The starting design was an 89-residue helical minibinder that lay with its fourth helix against a largely helical face of its target, a putative PIN-family toxin component of a toxin-antitoxin system from Poribacteria bacterium. All structures and binding outcomes here were predicted by computer, and none was measured.

Target sequence: MHPVAVYDTNVLISGMIWGGVPYDCLRLAQGNKVAGLTCDEILDEFFEKLTAKFNFPVPQTEKIVEDLLRFLQRVEIPGELKGAAPDADDDMVLECAVVGGATHIVTGNMKHLLPIRSYQGILIVTPADFLAQFRY

Starting design: SEKEEYAADAREDLKEVNAILGGKDPELAKLIKQTLDLLDKGDYDPAKLESAIKKLEAYRKKYKDDPEGQEAVPFISLANRNLQMILRQ

Here is the predicted structure of the unmutated complex.
């Protein structure tokens, strides 16, 4: 089975800006070992955090979003999923995964997403656990 | 090529760091000049780039809470990201 992954916003930031295990997870999608999915709502949060929290300039942040879209497929979500997670921003990650037919959600969110363990057959895992499924 | 695109972005980021801090921090200005020289030559040797990345990360930490250098911190981060992307190609 070919894994299909949605990455929460913080995994995208960690991987694209800081590297490490989150980046190694994203590299699996860049190398077509997994199908990587995202949605505008996740990309909007990614952009907002980089520009507002980390003070990255707009043009450079746009280039990084363009890099993400070179290997992530965009899924349109209706925004109708509510109350599946404690936080509405996490509902959008779950909805993206459901609508996109994901097998995995990759997250470090120990408070809201990881405690769910699985949602509609979609496994919710850390970057380290996701990466461990692949020998290299 | 992807490496050349990331190198071009890294050059722009490093020039911004130098514009903000180069007059204040001569050792950082020297590191930037050395790193720009590598990029201009297309010398993407992993050991040299990894060394530059480590040194730039130390400067990011040095300035992240310094009001006079804080403006440069996003550009240090972006330069390091772009240098890392060269290595990952």
């Amino acid at each position: 089975m070919h894994p299909v992954a949605v990455y929460d916003t913080n995994v995208l930031i960690s991987g694209m800006i800081w590297g490490g295990v989150p980046y190694d997870c994203l590299r699996l999608a860049q190398g077509n070992k997994v199908a990587g999915l995202t949605c505008d709502e996740i990309l909007d949060e990614f952009f907002e955090k980089l520009t507002a929290k980390f003070n990255f300039p707009v043009p450079q942040t746009e280039k990084i979003v363009e890099d993400l879209l070179r290997f992530l497929q965009r899924v349109e979500i209706p925004g109708e999923l509510k109350g599946a997670a404690p936080d509405a921003d996490d509902d959008m990650v779950l909805e993206c995964a459901v609508v996109g037919g994901a097998t995995h959600i990759v997250t470090g969110n120990m408070k809201h997403l990881l405690p769910i363990r699985s949602y509609q057959g979609i496994l919710i895992v850390t970057p380290a656990d996701f990466l461990a499924q692949f020998r290299y | 090529s992807e490496k050349e695109e990331y190198a071009a972005d890294a050059r722009e980021d490093l020039k911004e760091v130098n514009a903000i801090l180069g007059g204040k921090d001569p050792e950082l200005a020297k590191l930037i000049k050395q790193t720009l020289d590598l990029l201009d030559k297309g010398d993407y040797d992993p050991a040299k780039l990894e060394s530059a990345i480590k040194k730039l990360e130390a400067y990011r930490k040095k300035y992240k809470d310094d009001p006079e250098g804080q403006e440069a911190v996003p550009f240090i981060s972006l330069a390091n990201r772009n240098l890392q992307m060269i290595l990952r190609q």

Along the binder's helix 4, Pro74, Phe75, Ser77 and Leu78 covered the area around the target's Phe56 and Pro57, while Met85 and Arg88 leaned on target Tyr23. Between them, binder Arg81 made a salt bridge with target Asp67. From helix 1, Glu5 and Asp9 paired with the target's Arg70 and Lys63, respectively.

Round 1 made the edit F75W, and predicted binding improved greatly. The phenylalanine had rested on target Pro57, and the tryptophan kept that contact while reaching target Gln60. Its larger ring probably covered more of this patch. The variant became the current lead.

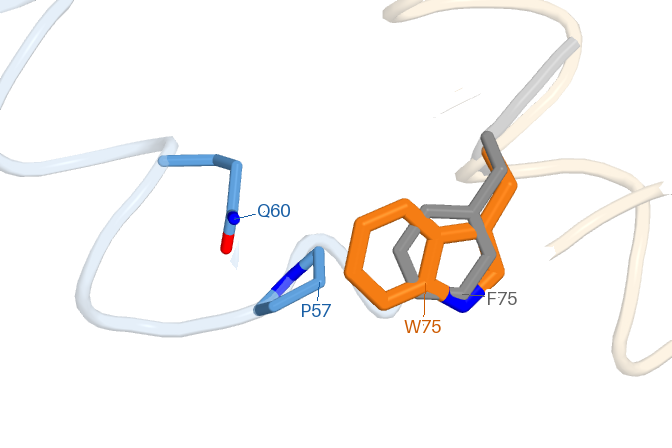
F75W beside target Pro57 and Gln60, with the old side chain in gray, the new one in orange and target residues in blue. Throughout, dashed lines are the polar contacts of just the one model drawn; only those that persist from model to model count as bonds in the text.

Round 2 combined Q84W and R88Y, and computed binding went up. Binder Gln84 had only grazed target Ile17 and Trp18, whereas tryptophan lay against the target's Trp18, Gly19 and Tyr23. Binder Tyr88 kept arginine's contact with target Tyr23 and added Arg27. Either ring could have supplied the gain, and both were carried forward.

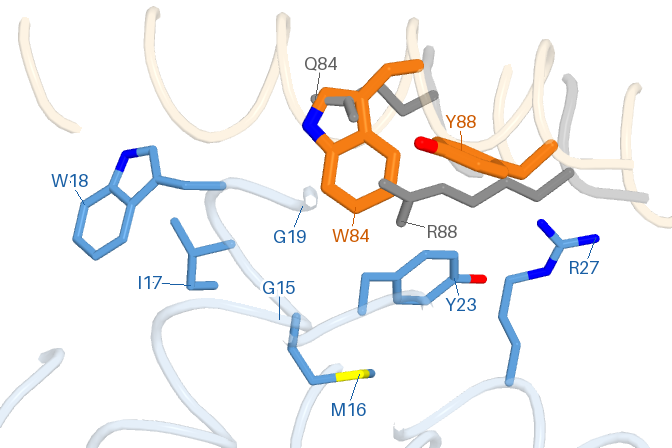
Q84W and R88Y with target Ile17, Trp18, Gly19, Tyr23 and Arg27.

In round 3, R81N with W84Y scored far below the current lead. Besides its salt bridge, binder Arg81 had hydrogen-bonded to the backbone of target Met16 and touched target Ile17 and Ile64. The variant could not be placed reliably, so its contacts were unknown, and this round could not separate the two edits.

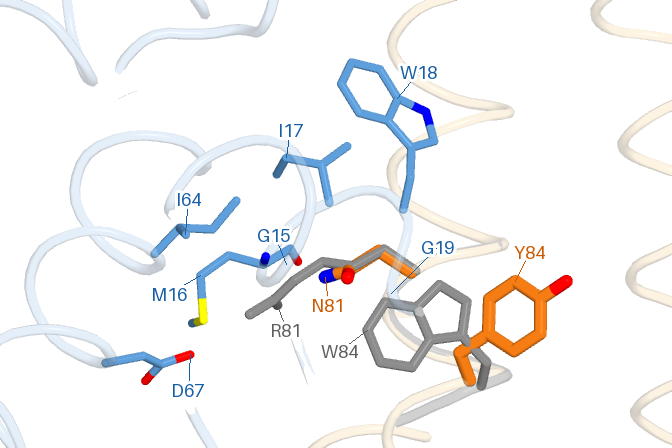
R81N and W84Y laid onto the earlier pose, near target Met16, Ile17, Trp18, Ile64 and Asp67.

Round 4 tried P74S and W84V, and predicted affinity decreased sharply. Binder Pro74 had touched target Asn55 and Phe56; serine stayed against Phe56 and hydrogen-bonded to the Asn55 backbone. Binder Val84 retained none of tryptophan's contacts. Losing the large ring seemed the likelier cause, although the serine may have contributed.

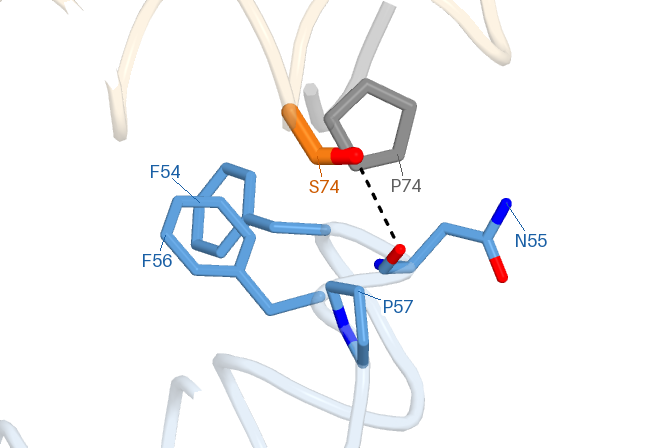
P74S beside target Phe54, Asn55, Phe56 and Pro57.

With Y88F in round 5, predicted binding was reduced. Phenylalanine still met target Tyr23 but no longer reached Arg27. The edit removed only a hydroxyl, which suggested that tyrosine's polar tip helped it engage the target's arginine.

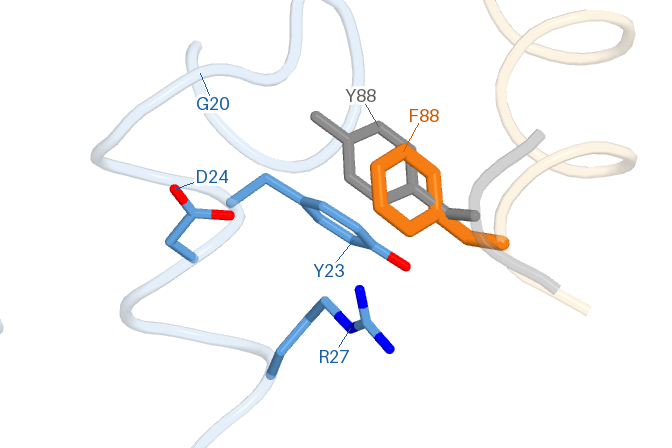
Y88F with target Gly20, Tyr23, Asp24 and Arg27.

Round 6 tested R81N alone, and computed binding went down steeply. No dependable pose emerged. Asparagine, short and polar, probably could not span the space from target Met16 to Ile64 and Asp67 as arginine had. This edit was enough to account for a loss like that of round 3, leaving the effect of W84Y unknown.

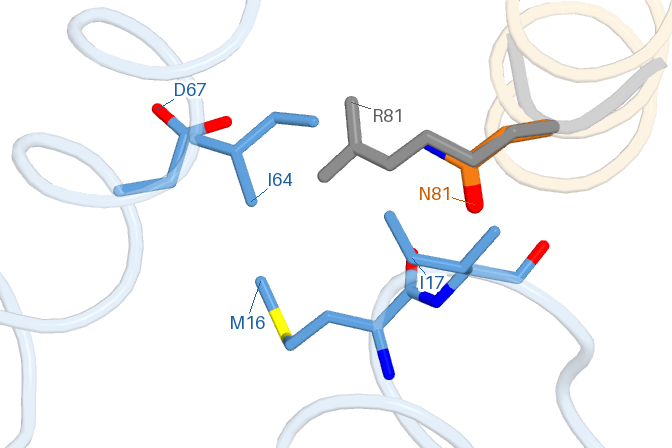
R81N laid onto the earlier pose, among target Met16, Ile17, Ile64 and Asp67.

Round 7 paired S77D with R81E, and the variant underperformed by a wide margin in silico. Its placement was uncertain. In the current lead's pose, these edits would have put one carboxylate against target Phe56, where serine had sat, and another near target Asp67, plausibly turning attraction into repulsion.

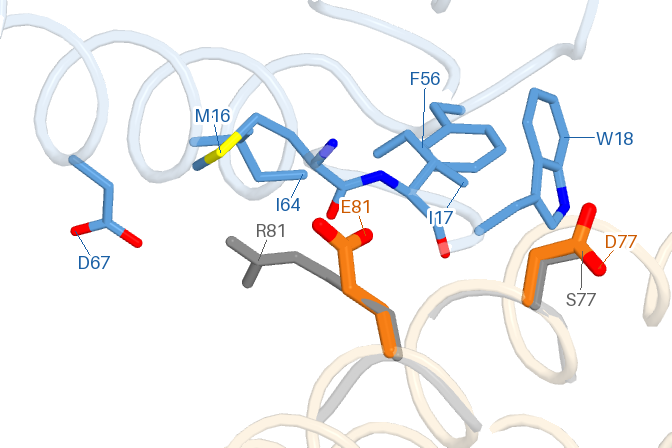
S77D and R81E laid onto the earlier pose, near target Met16, Trp18, Phe56, Ile64 and Asp67.

D9A, in round 8, left predicted binding essentially unchanged. Alanine gave up the salt bridge from helix 1 to target Lys63, so that pairing apparently added little, as is common when water competes for surface charges. The edit was not kept.

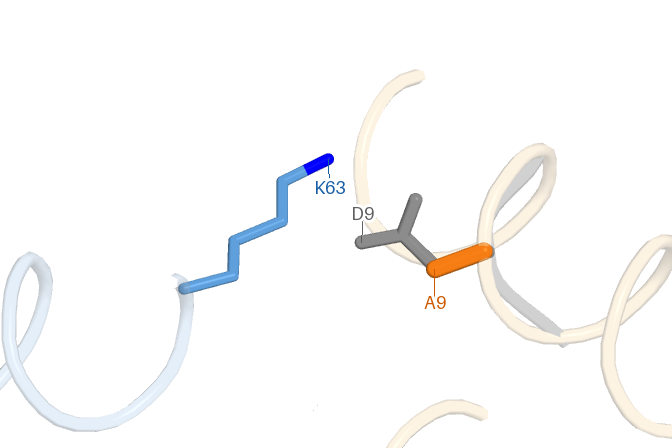
D9A beside target Lys63.

Round 9 introduced M85W, which scored below the current lead. Methionine had touched only target Tyr23, and tryptophan added the target's Met16 and Asp67. However, the neighboring binder Trp84 lost contact with target Trp18. The extra bulk may have disturbed the surrounding fit by more than the new contacts repaid.

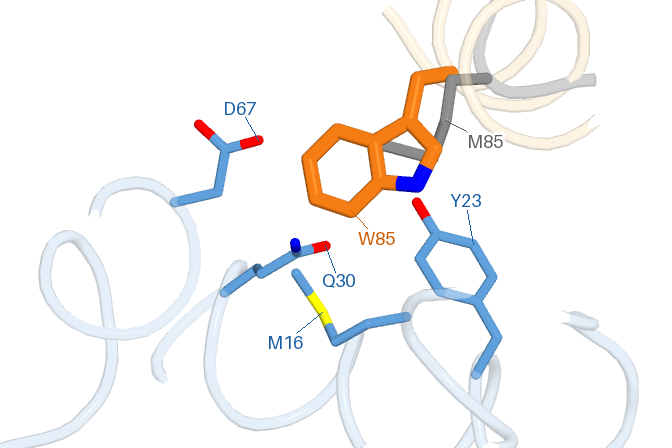
M85W with target Met16, Tyr23, Gln30 and Asp67.

Round 10 combined D9A with Y88R, and predicted affinity decreased. The bridge to target Lys63 disappeared again. Binder Arg88 still touched target Tyr23 but brought its positive charge close to target Arg27, and binder Trp84 came away from target Trp18. Since D9A alone had been neutral, Y88R was the likely cause, perhaps through charge repulsion.

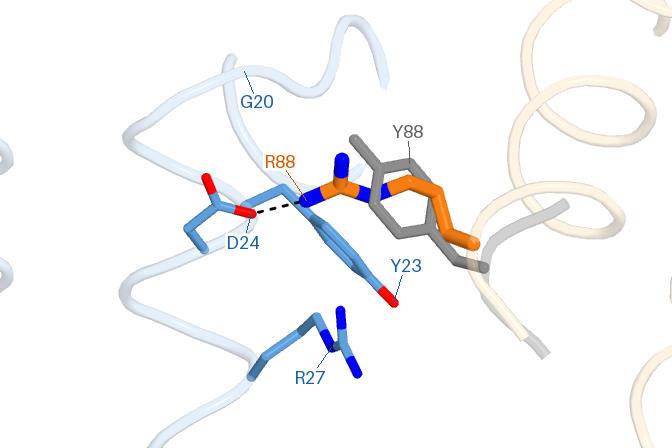
Y88R with target Gly20, Tyr23, Asp24 and Arg27.

In round 11, R60V with L78I outperformed the current lead in silico. On helix 3, binder Arg60 had made no lasting contact, whereas valine settled against the target's hydrophobic Ile17 and Trp18. Binder Ile78 touched target Phe56, Pro57 and Gln60, just as leucine had in the current lead. The new valine contact offered a plausible explanation, but neither edit was tested alone.

The binder also shifted. Its Tyr6 met target Asp67, its Ser77 hydrogen-bonded to the backbone of target Ile17, and its Trp84 exchanged target Trp18 for Arg27. Binder Arg81 lost both target Ile64 and the salt bridge to Asp67. Both edits were carried forward.

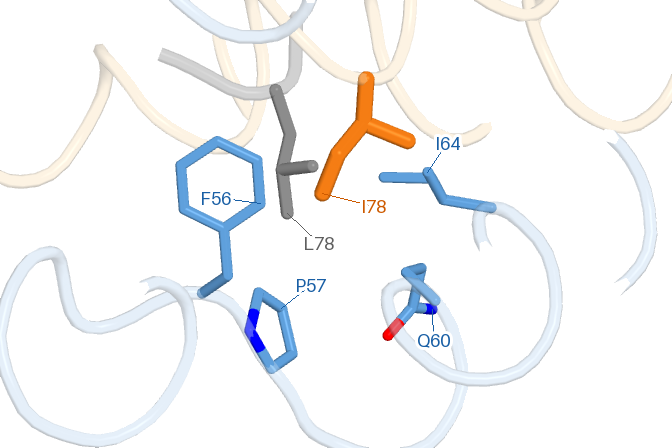
L78I with target Phe56, Pro57, Gln60 and Ile64.

Round 12 made I78S and W84E, and predicted binding was greatly reduced. There was no trustworthy pose to inspect. Both edits removed nonpolar surface from the binder, one facing target Phe56 and Pro57 and the other facing target Tyr23 and Arg27. Any attraction between glutamate and that arginine apparently failed to compensate.

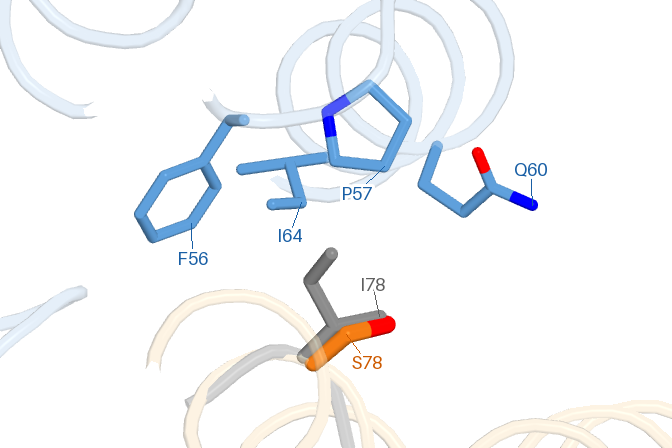
I78S laid onto the earlier pose, beside target Phe56, Pro57, Gln60 and Ile64.

W75R and W84M followed in round 13 and scored far below the current lead. The binder's Trp75 had covered target Pro57 and Gln60, and its Trp84 had covered target Tyr23 and Arg27. Flexible chains may have been poor substitutes for broad rings, but the new pose was too uncertain to show this.

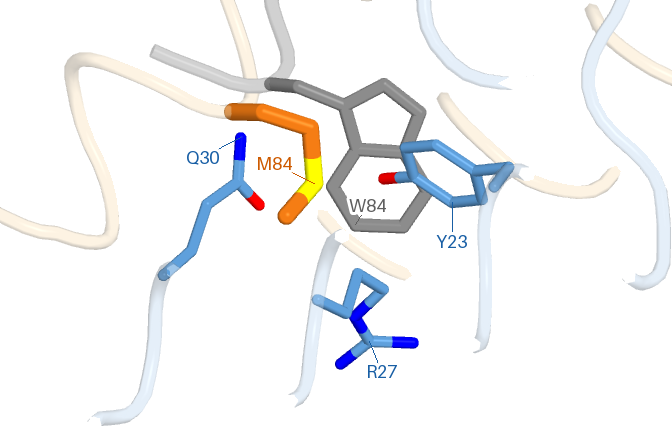
W84M with target Tyr23, Arg27 and Gln30.

Round 14 tried R81F, and predicted affinity increased. Since the shift, binder Arg81 had touched target Met16 and Tyr23, with a hydrogen bond to the latter. Phenylalanine gave up that bond, kept both neighbors and added the target's Ile64, Asp67 and Leu68. Binder Met85 also gained target Phe71. With the salt bridge already gone, a ring probably filled this mostly hydrophobic site better than arginine did. The variant became the current lead.

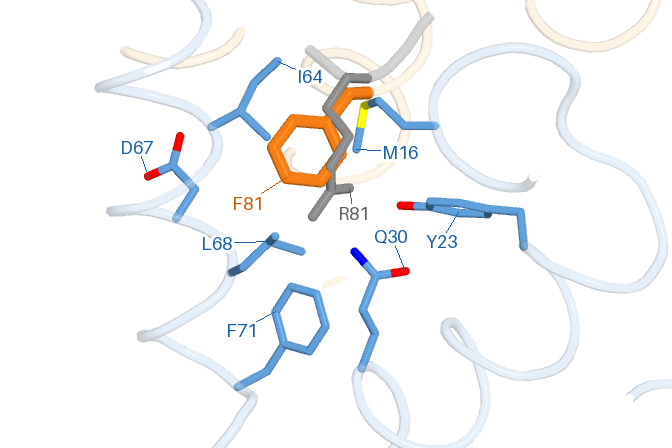
R81F among target Met16, Tyr23, Ile64, Asp67, Leu68 and Phe71.

When round 15 combined M85Q and Y88R, computed binding went down sharply. Binder Met85 had rested on target Asp67 and Phe71, whereas glutamine hydrogen-bonded to target Gln30. Binder Tyr88 had hydrogen-bonded to target Arg27 and lain along Arg27, Gln30 and Gly31, of which arginine kept only Gln30. The binder moved, and its Ser77 stopped packing against target Ile17. The new hydrogen bond apparently could not offset these losses.

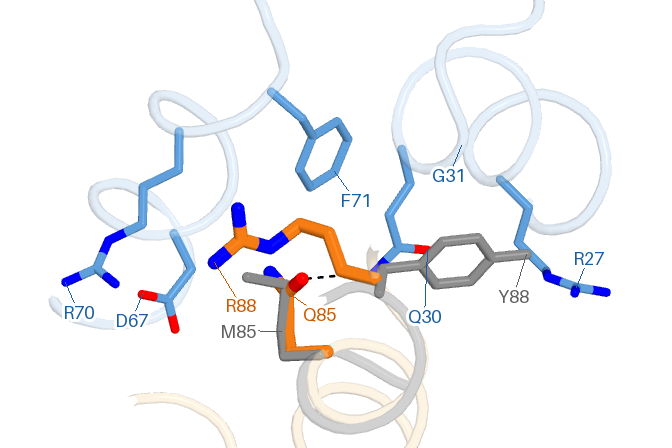
M85Q and Y88R with target Arg27, Gln30, Gly31, Asp67 and Phe71.

Round 16 brought Y6H and W75N, which together underperformed in silico. Binder His6 preserved tyrosine's packing and hydrogen bond with target Asp67 but lost the bond to target Arg70. Binder Asn75 held neither of tryptophan's contacts, and binder Ile78 slipped off target Pro57. Either edit could have contributed, though round 1 had also pointed to the value of a large ring at position 75.

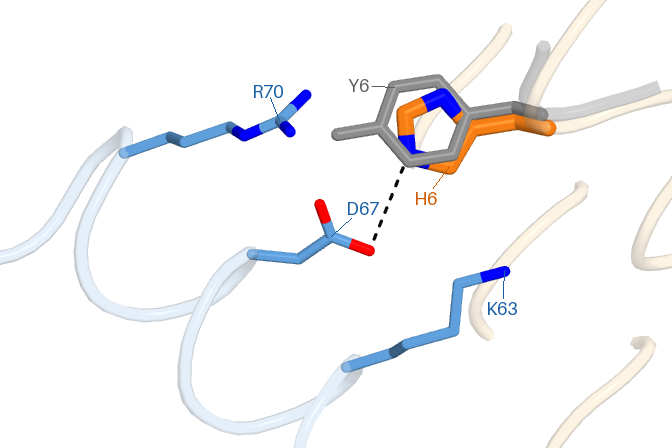
Y6H with target Lys63, Asp67 and Arg70.

In round 17, I78R and M85E greatly reduced predicted binding. Binder Ile78 had sat among target Phe56, Pro57, Gln60 and Ile64, and binder Met85 against target Asp67 and Phe71. The variant had no reliable placement. Burying charges in these patches, with glutamate near the target's aspartate, was a plausible cause.

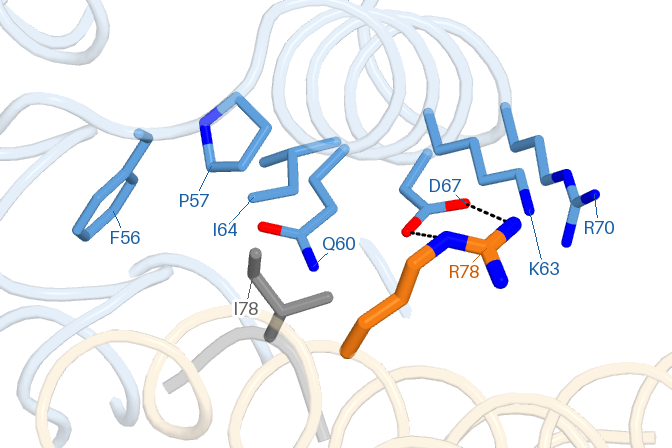
I78R with target Phe56, Pro57, Gln60, Lys63 and Ile64.

The best design overall was the one from round 14, carrying R60V, F75W, L78I, R81F, Q84W and R88Y. It scored far above the starting design, and its interface was predicted with confidence.

Final design: SEKEEYAADAREDLKEVNAILGGKDPELAKLIKQTLDLLDKGDYDPAKLESAIKKLEAYVKKYKDDPEGQEAVPWISIANFNLWMILYQ

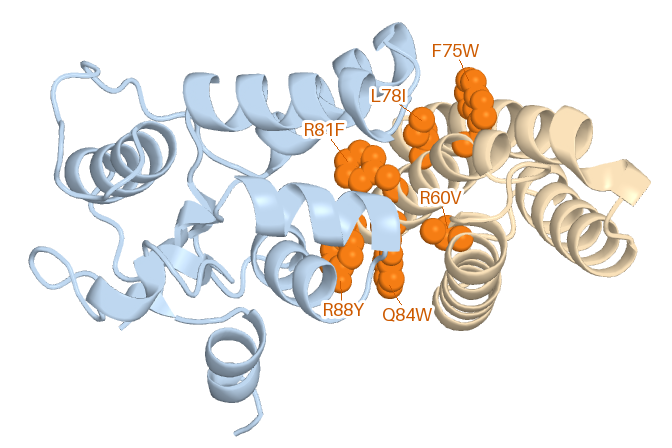
The whole final complex, with the target in pale blue, the binder in pale orange and side chains that differ from the start as orange spheres.

Against this target, the predictions favored a helix 4 lined with aromatic and other hydrophobic side chains. Single edits gave the clearest support to binder Trp75 over target Pro57 and Gln60, binder Phe81 among target Met16, Tyr23, Ile64 and Leu68, and binder Tyr88 with its hydrogen bond to target Arg27. At binder position 85, which ended up beside target Phe71, methionine was preferred to tryptophan when the two were compared before the shift.

Paired edits supported, less directly, a broad ring at binder position 84 against target Tyr23 and Arg27, and branched hydrophobic side chains at 78, against target Phe56, and at 60, against target Ile17 and Trp18. Polar contacts completed the modelled interface: binder Ser77 with the backbone of target Ile17, binder Tyr6 with target Asp67 and Arg70, and binder Glu2 with target Arg70. The salt bridge from binder Asp9 appeared dispensable.

The predictions disfavored a short polar side chain at binder position 81 and a positive charge at 88, next to target Arg27. They also went against every combination that removed the tryptophan at 75 or 84, or that put charged or polar residues at 78 or 85.